Nanobody variants against an N-acetyltransferase domain-containing protein

The target is an N-acetyltransferase domain-containing protein, possibly a single domain of it. The site pairs a helical surface, bearing aromatic and acidic side chains, with a neighboring loop.

Target sequence: MGLPHNDGVTWTIQPEPRTSPDAVAAVRAYLRETAGRYWGRPATEQEVDAVLAEEPDDELVPPRGRFLLARDAREHTVAGCAAVLLADATTAELRRVWVAPHARRRGLGARLVGAAEEAALAMGARAVRLDTRRDLVEARRLYERLGYTPVEPFNDSPYAHHWLGKPLRPKLDRIPEQAPPRE

Starting nanobody sequence: QVQLQESGGGLVQPGSSLRLSCAASGFTFGEYGMHWVRQAPGKGPEWVSIIKGNTGDTNYATSVKGRFSISRDNPSKTLYLQMNSLRPEDSAVYYCARESIAPPSHNIDRLIDYRGQGTQVTVSS

All structures and binding changes described here are computed predictions, and none has been confirmed by measurement. Residues are numbered sequentially along each chain, not by an antibody scheme.

At the start, the binder's CDR2 loop touches target Tyr38 and Trp39 and the stretch from Pro158 to His161. Its CDR3 reaches target Ala35, Tyr38, Ala50, Val51, Glu54, Pro158 and Tyr159, while CDR1 and the framework add contacts around target Asp156 and Pro158. Each design is made from, and compared with, the best so far, called the parent.

Should I worry that K52D with P103N might wreck binding?

Result: Yes, binding is predicted to be far worse. In the parent, binder Lys52 lies against target Tyr38 and hydrogen-bonds to its backbone, while binder Pro103 rests on target Ala35 and Val51. The variant cannot be placed reliably. Aspartate cannot donate lysine's hydrogen bond, and asparagine brings a polar group to a nonpolar patch, so either replacement could be responsible.

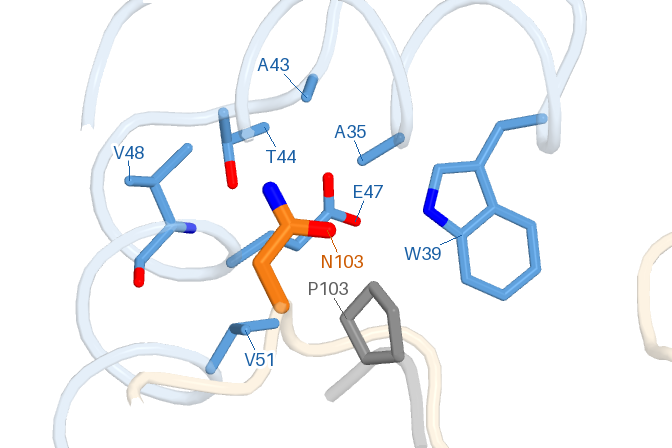
P103N overlaid on the parent's pose near target Ala35, Trp39 and Val51, with the old side chain gray, the new one orange and target residues blue. Dashes in these pictures mark polar contacts in a single prediction; only those that persist from model to model count as bonds in the text.

Do S100G and S105A reduce how well the binder holds onto the target?

Result: No, the predicted hold is about the same, and the parent stays. Binder position 100 only grazes target Trp39 as either residue, and position 105 trades a faint touch on target Glu55 for others on Ser157 and Pro158. Binder Pro103 also shifts from target Val51 to Tyr159. Neither serine seems to contribute much in this parent.

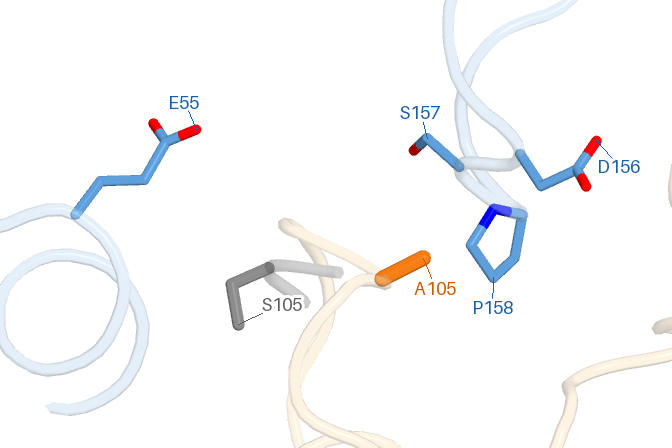
S105A beside target Glu55, Ser157 and Pro158.

Do I101H, R110H and L111D make this a better binder?

Result: No, it is predicted to be much the same, so they are not kept. Binder His101 settles against target Glu47, which isoleucine only brushes, and binder His110 retains arginine's contact with target Glu54. Binder position 111 moves from target Pro158 to Tyr159. These look like roughly even exchanges.

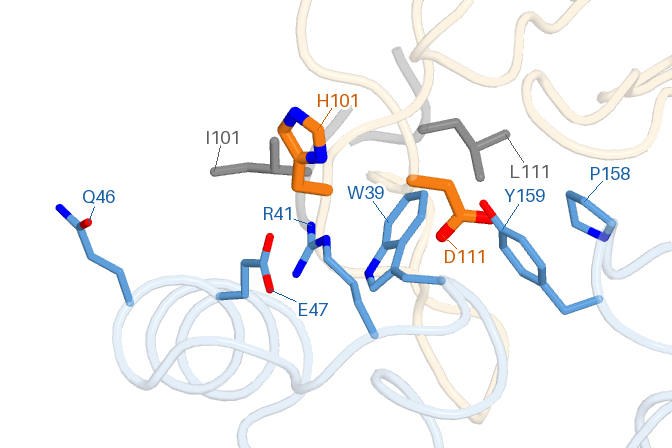
I101H and L111D with target Gln46, Glu47, Pro158 and Tyr159.

True or false: N59L with P104A strengthens binding.

Result: False; predicted binding gets much weaker. Binder Asn59 hydrogen-bonds to the backbone of target Pro158 and Ala160 and leans on His161, while binder Pro104 touches target Tyr159. No dependable arrangement emerges for the variant. Leucine is close to asparagine in size but cannot form those bonds, and alanine may loosen CDR3; the two effects cannot be separated here.

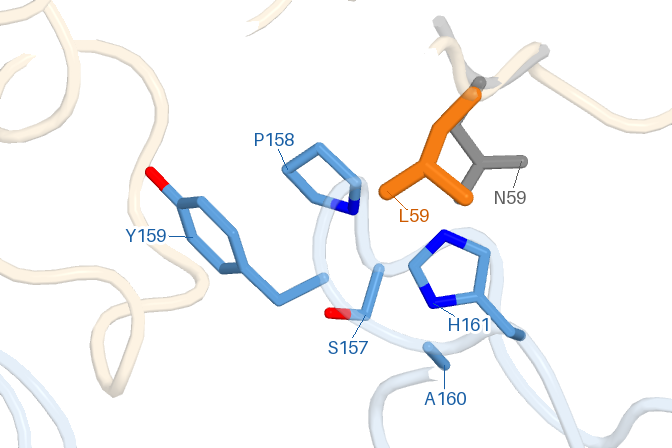
N59L beside target Pro158, Ala160 and His161.

True or false: a variant with E99M and R110K would outperform the parent.

Result: False, it is expected to fall far short. Binder Glu99 hydrogen-bonds to target Tyr38 and Tyr159, and binder Arg110 lies against target Glu54. The new contacts are uncertain, but methionine is a poor substitute for a carboxylate accepting bonds from tyrosines. Lysine keeps arginine's charge and looks the milder change, though it is not tested alone.

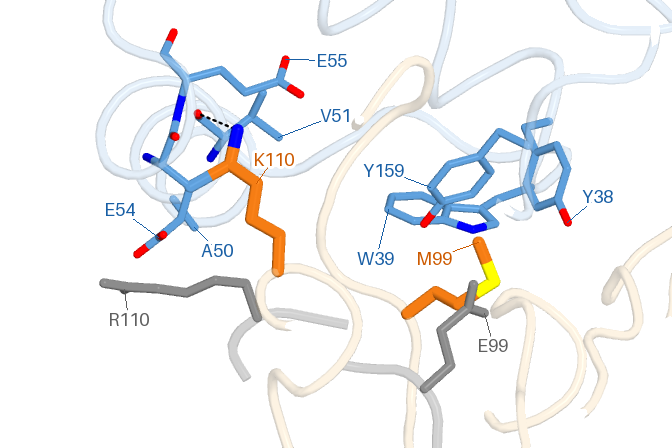
E99M and R110K with target Tyr38, Glu54 and Tyr159.

Is there reason to fear that A102Y and P103I spoil binding?

Result: No, they are predicted to enhance it, and this design becomes the parent. Binder Ala102 touches only target Ala50, whereas Tyr102 nestles among target Ala35, Tyr38, Trp39 and Tyr159 and hydrogen-bonds to Arg133. Binder position 103 moves from target Ala35 and Val51 to Glu54, binder Pro104 moves from target Tyr159 to Val51, and binder Ile50 also leaves that tyrosine. The rearranged CDR3 probably gains by putting a large side chain into an aromatic pocket.

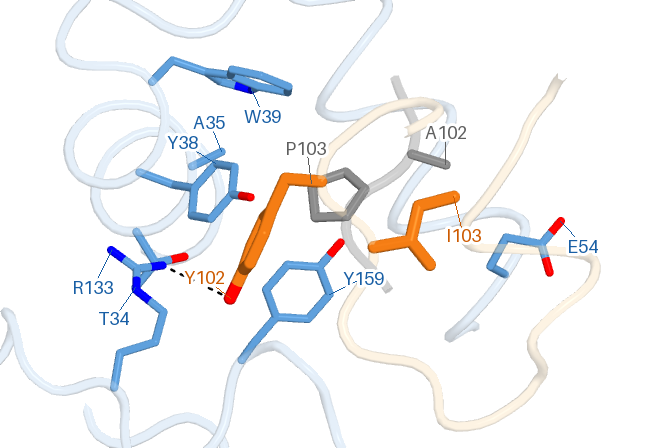
A102Y and P103I near target Tyr38, Trp39, Glu54, Arg133 and Tyr159, with the old binder laid onto the new pose.

Do I50M and N59I loosen the binder's hold?

Result: Yes, the predicted hold is greatly reduced. In the parent, binder Ile50 rests on target Pro158, and binder Asn59 bonds to the backbone of the same target loop. The variant has no trustworthy pose. Isoleucine at 59 lacks the amide for those bonds, a plausible cause, although the longer methionine may also fit poorly.

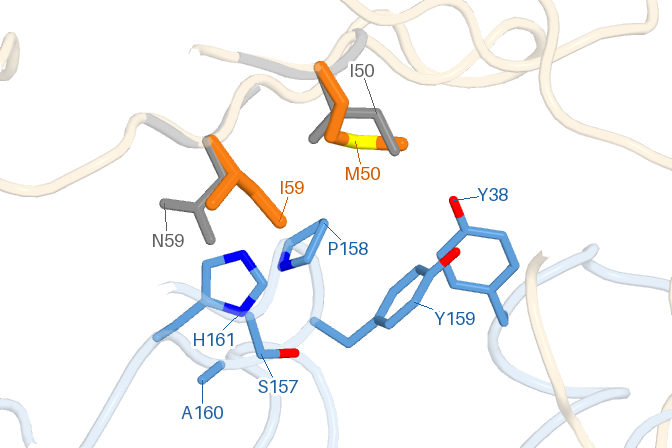
I50M and N59I overlaid on the parent's pose near target Pro158, Tyr159, Ala160 and His161.

Does adding I101Y and P104F give a better binder?

Result: Yes, it is predicted to, and both replacements carry forward. Binder Tyr101 touches target Glu47 and Ala50, just as isoleucine does. Binder Phe104 keeps proline's contact with target Val51 and extends to Thr34, Ala35, Tyr38, Arg133 and Tyr159. Binder Tyr102 moves out to target Ala50 and Glu54, while binder Ile103 now lies on target Ala35, Tyr38, Trp39 and Tyr159. The contacts suggest that the phenyl ring fills the pocket well, though its effect is not isolated.

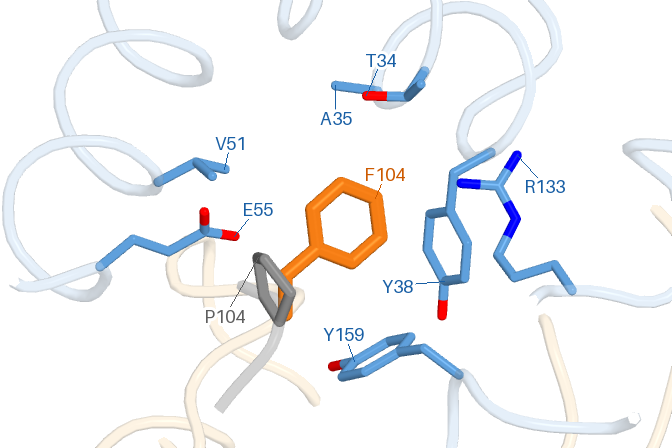
P104F among target Thr34, Ala35, Tyr38, Val51, Arg133 and Tyr159.

True or false: N59T, S100T and Y102V together strengthen binding.

Result: False; binding is predicted to weaken sharply. Binder Thr59 still hydrogen-bonds to target His161 but loses asparagine's bonds to the backbone of Pro158 and Ala160. Binder Thr100 still skims target Trp39, and binder Val102 still meets target Ala50 and Glu54. The clearest loss is thus at 59, where threonine is polar but perhaps too short.

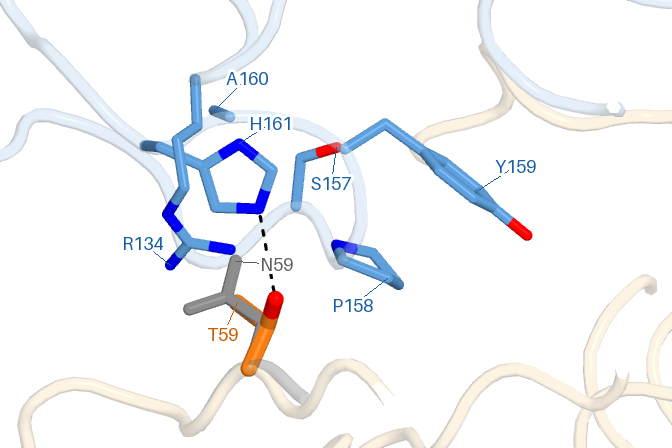
N59T beside target Pro158, Ala160 and His161.

True or false: the design with N59M and I103E would bind better than the parent.

Result: False, it is predicted to do far worse. No convincing complex is found, so the explanation rests on the parent. Methionine would give up binder Asn59's bonds to the target backbone. Glutamate would put a charge where binder Ile103 lies among target Ala35, Tyr38, Trp39 and Tyr159, and burying an unpaired charge is generally costly.

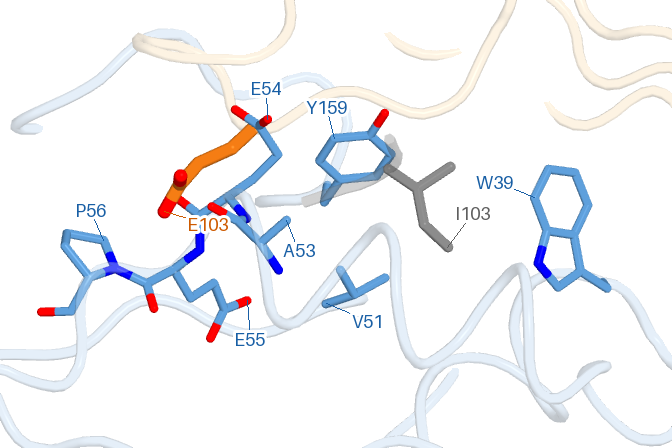
I103E overlaid on the parent's pose near target Trp39, Val51, Glu54 and Tyr159.

Should I be concerned that Y101P and Y102P might harm binding?

Result: Yes, binding is predicted to worsen. Binder Pro101 keeps target Glu47 but loses Ala50, while binder Pro102 retains target Ala50 and Glu54. Binder Ile103 slips off target Ala35 and binder Glu99 off target Trp39, although target Tyr159 gains contacts. Adjacent prolines may stiffen CDR3 into a less suitable shape.

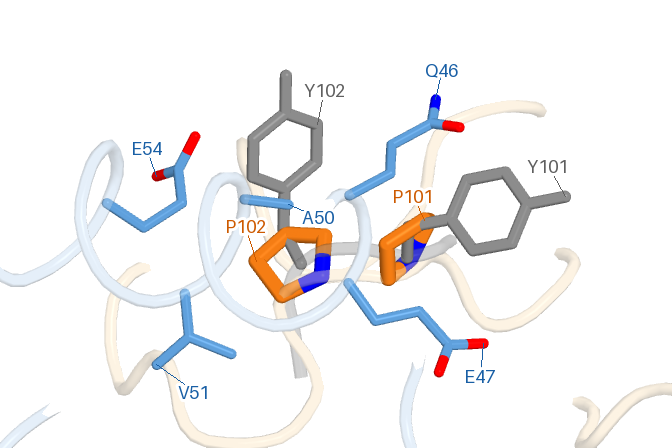
Y101P and Y102P with target Glu47, Ala50 and Glu54.

Would E99W with S105R weaken the grip on the target?

Result: Yes, the modelled grip is much weaker. In the parent, binder Glu99 hydrogen-bonds to target Tyr38 and touches Trp39, and binder Ser105 now hydrogen-bonds to target Glu54. The variant's placement is unresolved. Both new side chains are much larger and may crowd these polar contacts, even though arginine could in principle pair with the target glutamate.

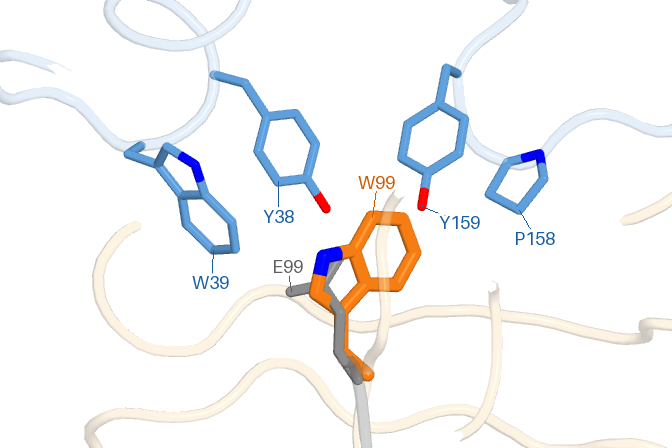
E99W overlaid on the parent's pose near target Tyr38, Trp39 and Tyr159.

Is the binder better with S100D, Y101F and L111D?

Result: No, it is predicted to be far worse. Binder positions 100 and 101 keep their contacts, but position 111 leaves target Pro158 and Tyr159 and brings its new negative charge near target Glu54. Binder Ser105 loses its bond to that glutamate, and binder Phe104 loses target Tyr159, which binder Ile50 and Glu99 pick up. Repulsion is a plausible cause. However, L111D is tolerated in the earlier design with I101H and R110H, so any penalty probably depends on the surrounding CDR3.

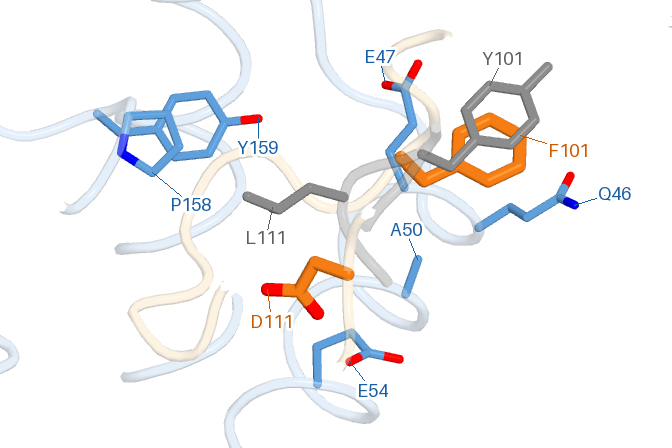
Y101F and L111D with target Glu47, Ala50, Glu54, Pro158 and Tyr159.

True or false: combining Y101I, Y102A and H106R strengthens binding.

Result: True, predicted binding improves, and this becomes the parent. Binder Ile101 keeps target Glu47 and Ala50 and adds Gln46, while binder Ala102 meets target Ala50 and Glu54 without needing a ring. Binder Glu99 regains its bond to target Tyr159. Binder Arg106, replacing a histidine with no lasting contact, sits near the similarly charged target Arg95, which does not explain a gain. Trimming the tyrosines may let CDR3 settle better.

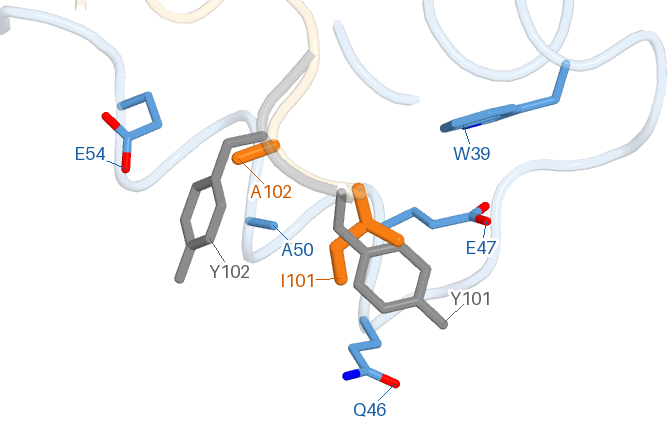
Y101I and Y102A with target Gln46, Glu47, Ala50 and Glu54.

True or false: a design with S100V and L111Y would beat the parent.

Result: False, it is expected to trail by a wide margin. Binder Ser100 hardly reaches target Trp39, whereas binder Leu111 sits against target Pro158 and Tyr159. The variant gives no reliable contacts to compare. Tyrosine may be too bulky for leucine's place, or branched valine may distort CDR3.

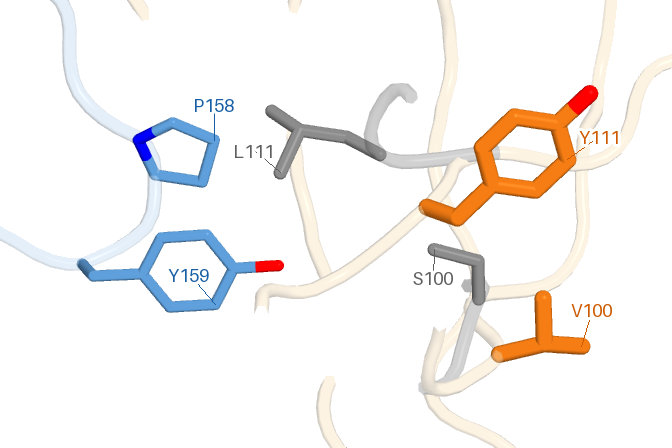
S100V and L111Y overlaid on the parent's pose near target Pro158 and Tyr159.

Should I worry about what I101P and I103P do to binding?

Result: Yes, it is predicted to weaken. Binder Pro101 gives up target Gln46, Glu47 and Ala50. Binder Pro103 keeps target Trp39 and Tyr159 but loses Ala35 and Tyr38, and binder Phe104 loses target Thr34 and Arg133. New polar contacts, including a salt bridge from binder Arg106 to target Asp131, apparently do not repay the lost packing.

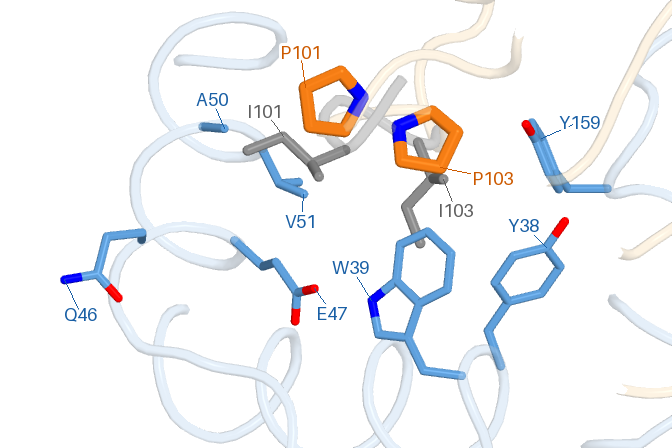
I101P and I103P with target Tyr38, Trp39, Glu47, Ala50 and Tyr159.

Do N54V and N59A lessen the binder's hold on the target?

Result: Yes, the computed hold is reduced. Binder Asn54 hydrogen-bonds to the backbone of target Tyr38 and Trp39, while valine makes no consistent contact. Binder Ala59 merely brushes target Pro158, losing asparagine's backbone bonds and its contact with target His161. Both lost amides may contribute.

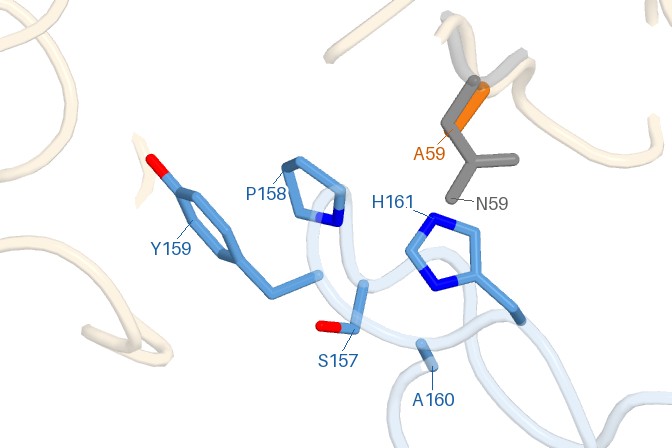
N59A beside target Pro158, Ala160 and His161.

Do R106S and L111I improve the binder?

Result: No, predicted binding is essentially unchanged, and the parent stays. Binder Ser106 removes the positive charge near target Arg95 but finds no regular partner. Binder Ile111 covers target Pro158 and Tyr159 as leucine does, and binder Glu99 loses its bond to that tyrosine. The changes may each be small, or may cancel.

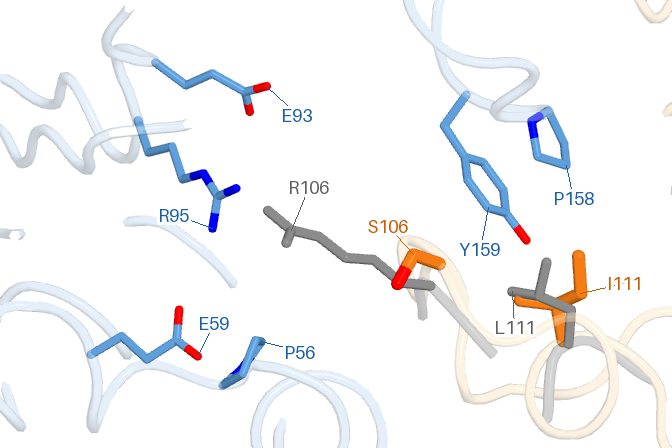
R106S and L111I with target Arg95, Pro158 and Tyr159.

The best design overall is the one produced by Y101I, Y102A and H106R, and it is predicted to bind far better than the start. Because positions 101 and 102 return to their starting residues, its net replacements are P103I, P104F and H106R.

Final sequence: QVQLQESGGGLVQPGSSLRLSCAASGFTFGEYGMHWVRQAPGKGPEWVSIIKGNTGDTNYATSVKGRFSISRDNPSKTLYLQMNSLRPEDSAVYYCARESIAIFSRNIDRLIDYRGQGTQVTVSS

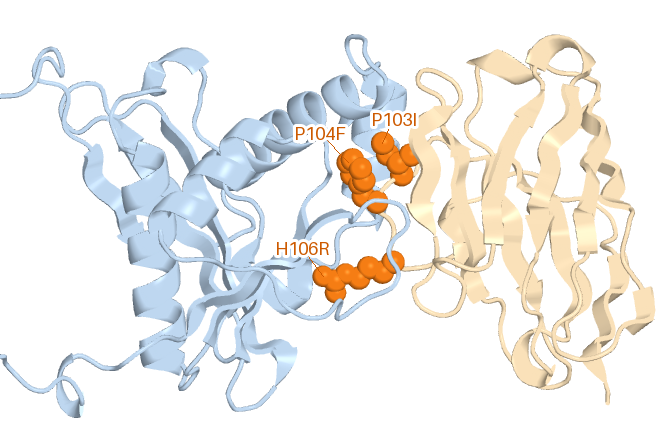
The whole final complex, with the target pale blue, the binder pale orange and the side chains that differ from the start as orange spheres.

What does this target want from a binder?

The predictions favor large hydrophobic side chains in the pocket around target Ala35, Tyr38, Trp39 and Tyr159, best supplied here by binder Ile103 and Phe104. With those in place, isoleucine at binder position 101 and alanine at 102 suffice along the adjoining helix. Leucine or isoleucine suits binder position 111, against target Pro158 and Tyr159, while arginine at binder position 106 appears dispensable.

They also favor keeping the binder's polar anchors: Lys52 and Asn54 on the backbone around target Tyr38, Glu99 between target Tyr38 and Tyr159, and Asn59 on the backbone of target Pro158 and Ala160. Every design replacing binder Asn59 is predicted to bind worse, although each also carries another replacement. Binder Ser105 and Arg110 engage target Glu54, and binder His35, Trp47 and Thr62, never varied, support the target loop from Asp156 to Pro158.

Judging from these combined replacements, the things to avoid in the binder are nonpolar substitutes for the anchors, polar or charged residues at 103, proline at 101 together with another at 102 or 103, bulky aromatics at 99 or 111, and negative charge that ends up beside target Glu54.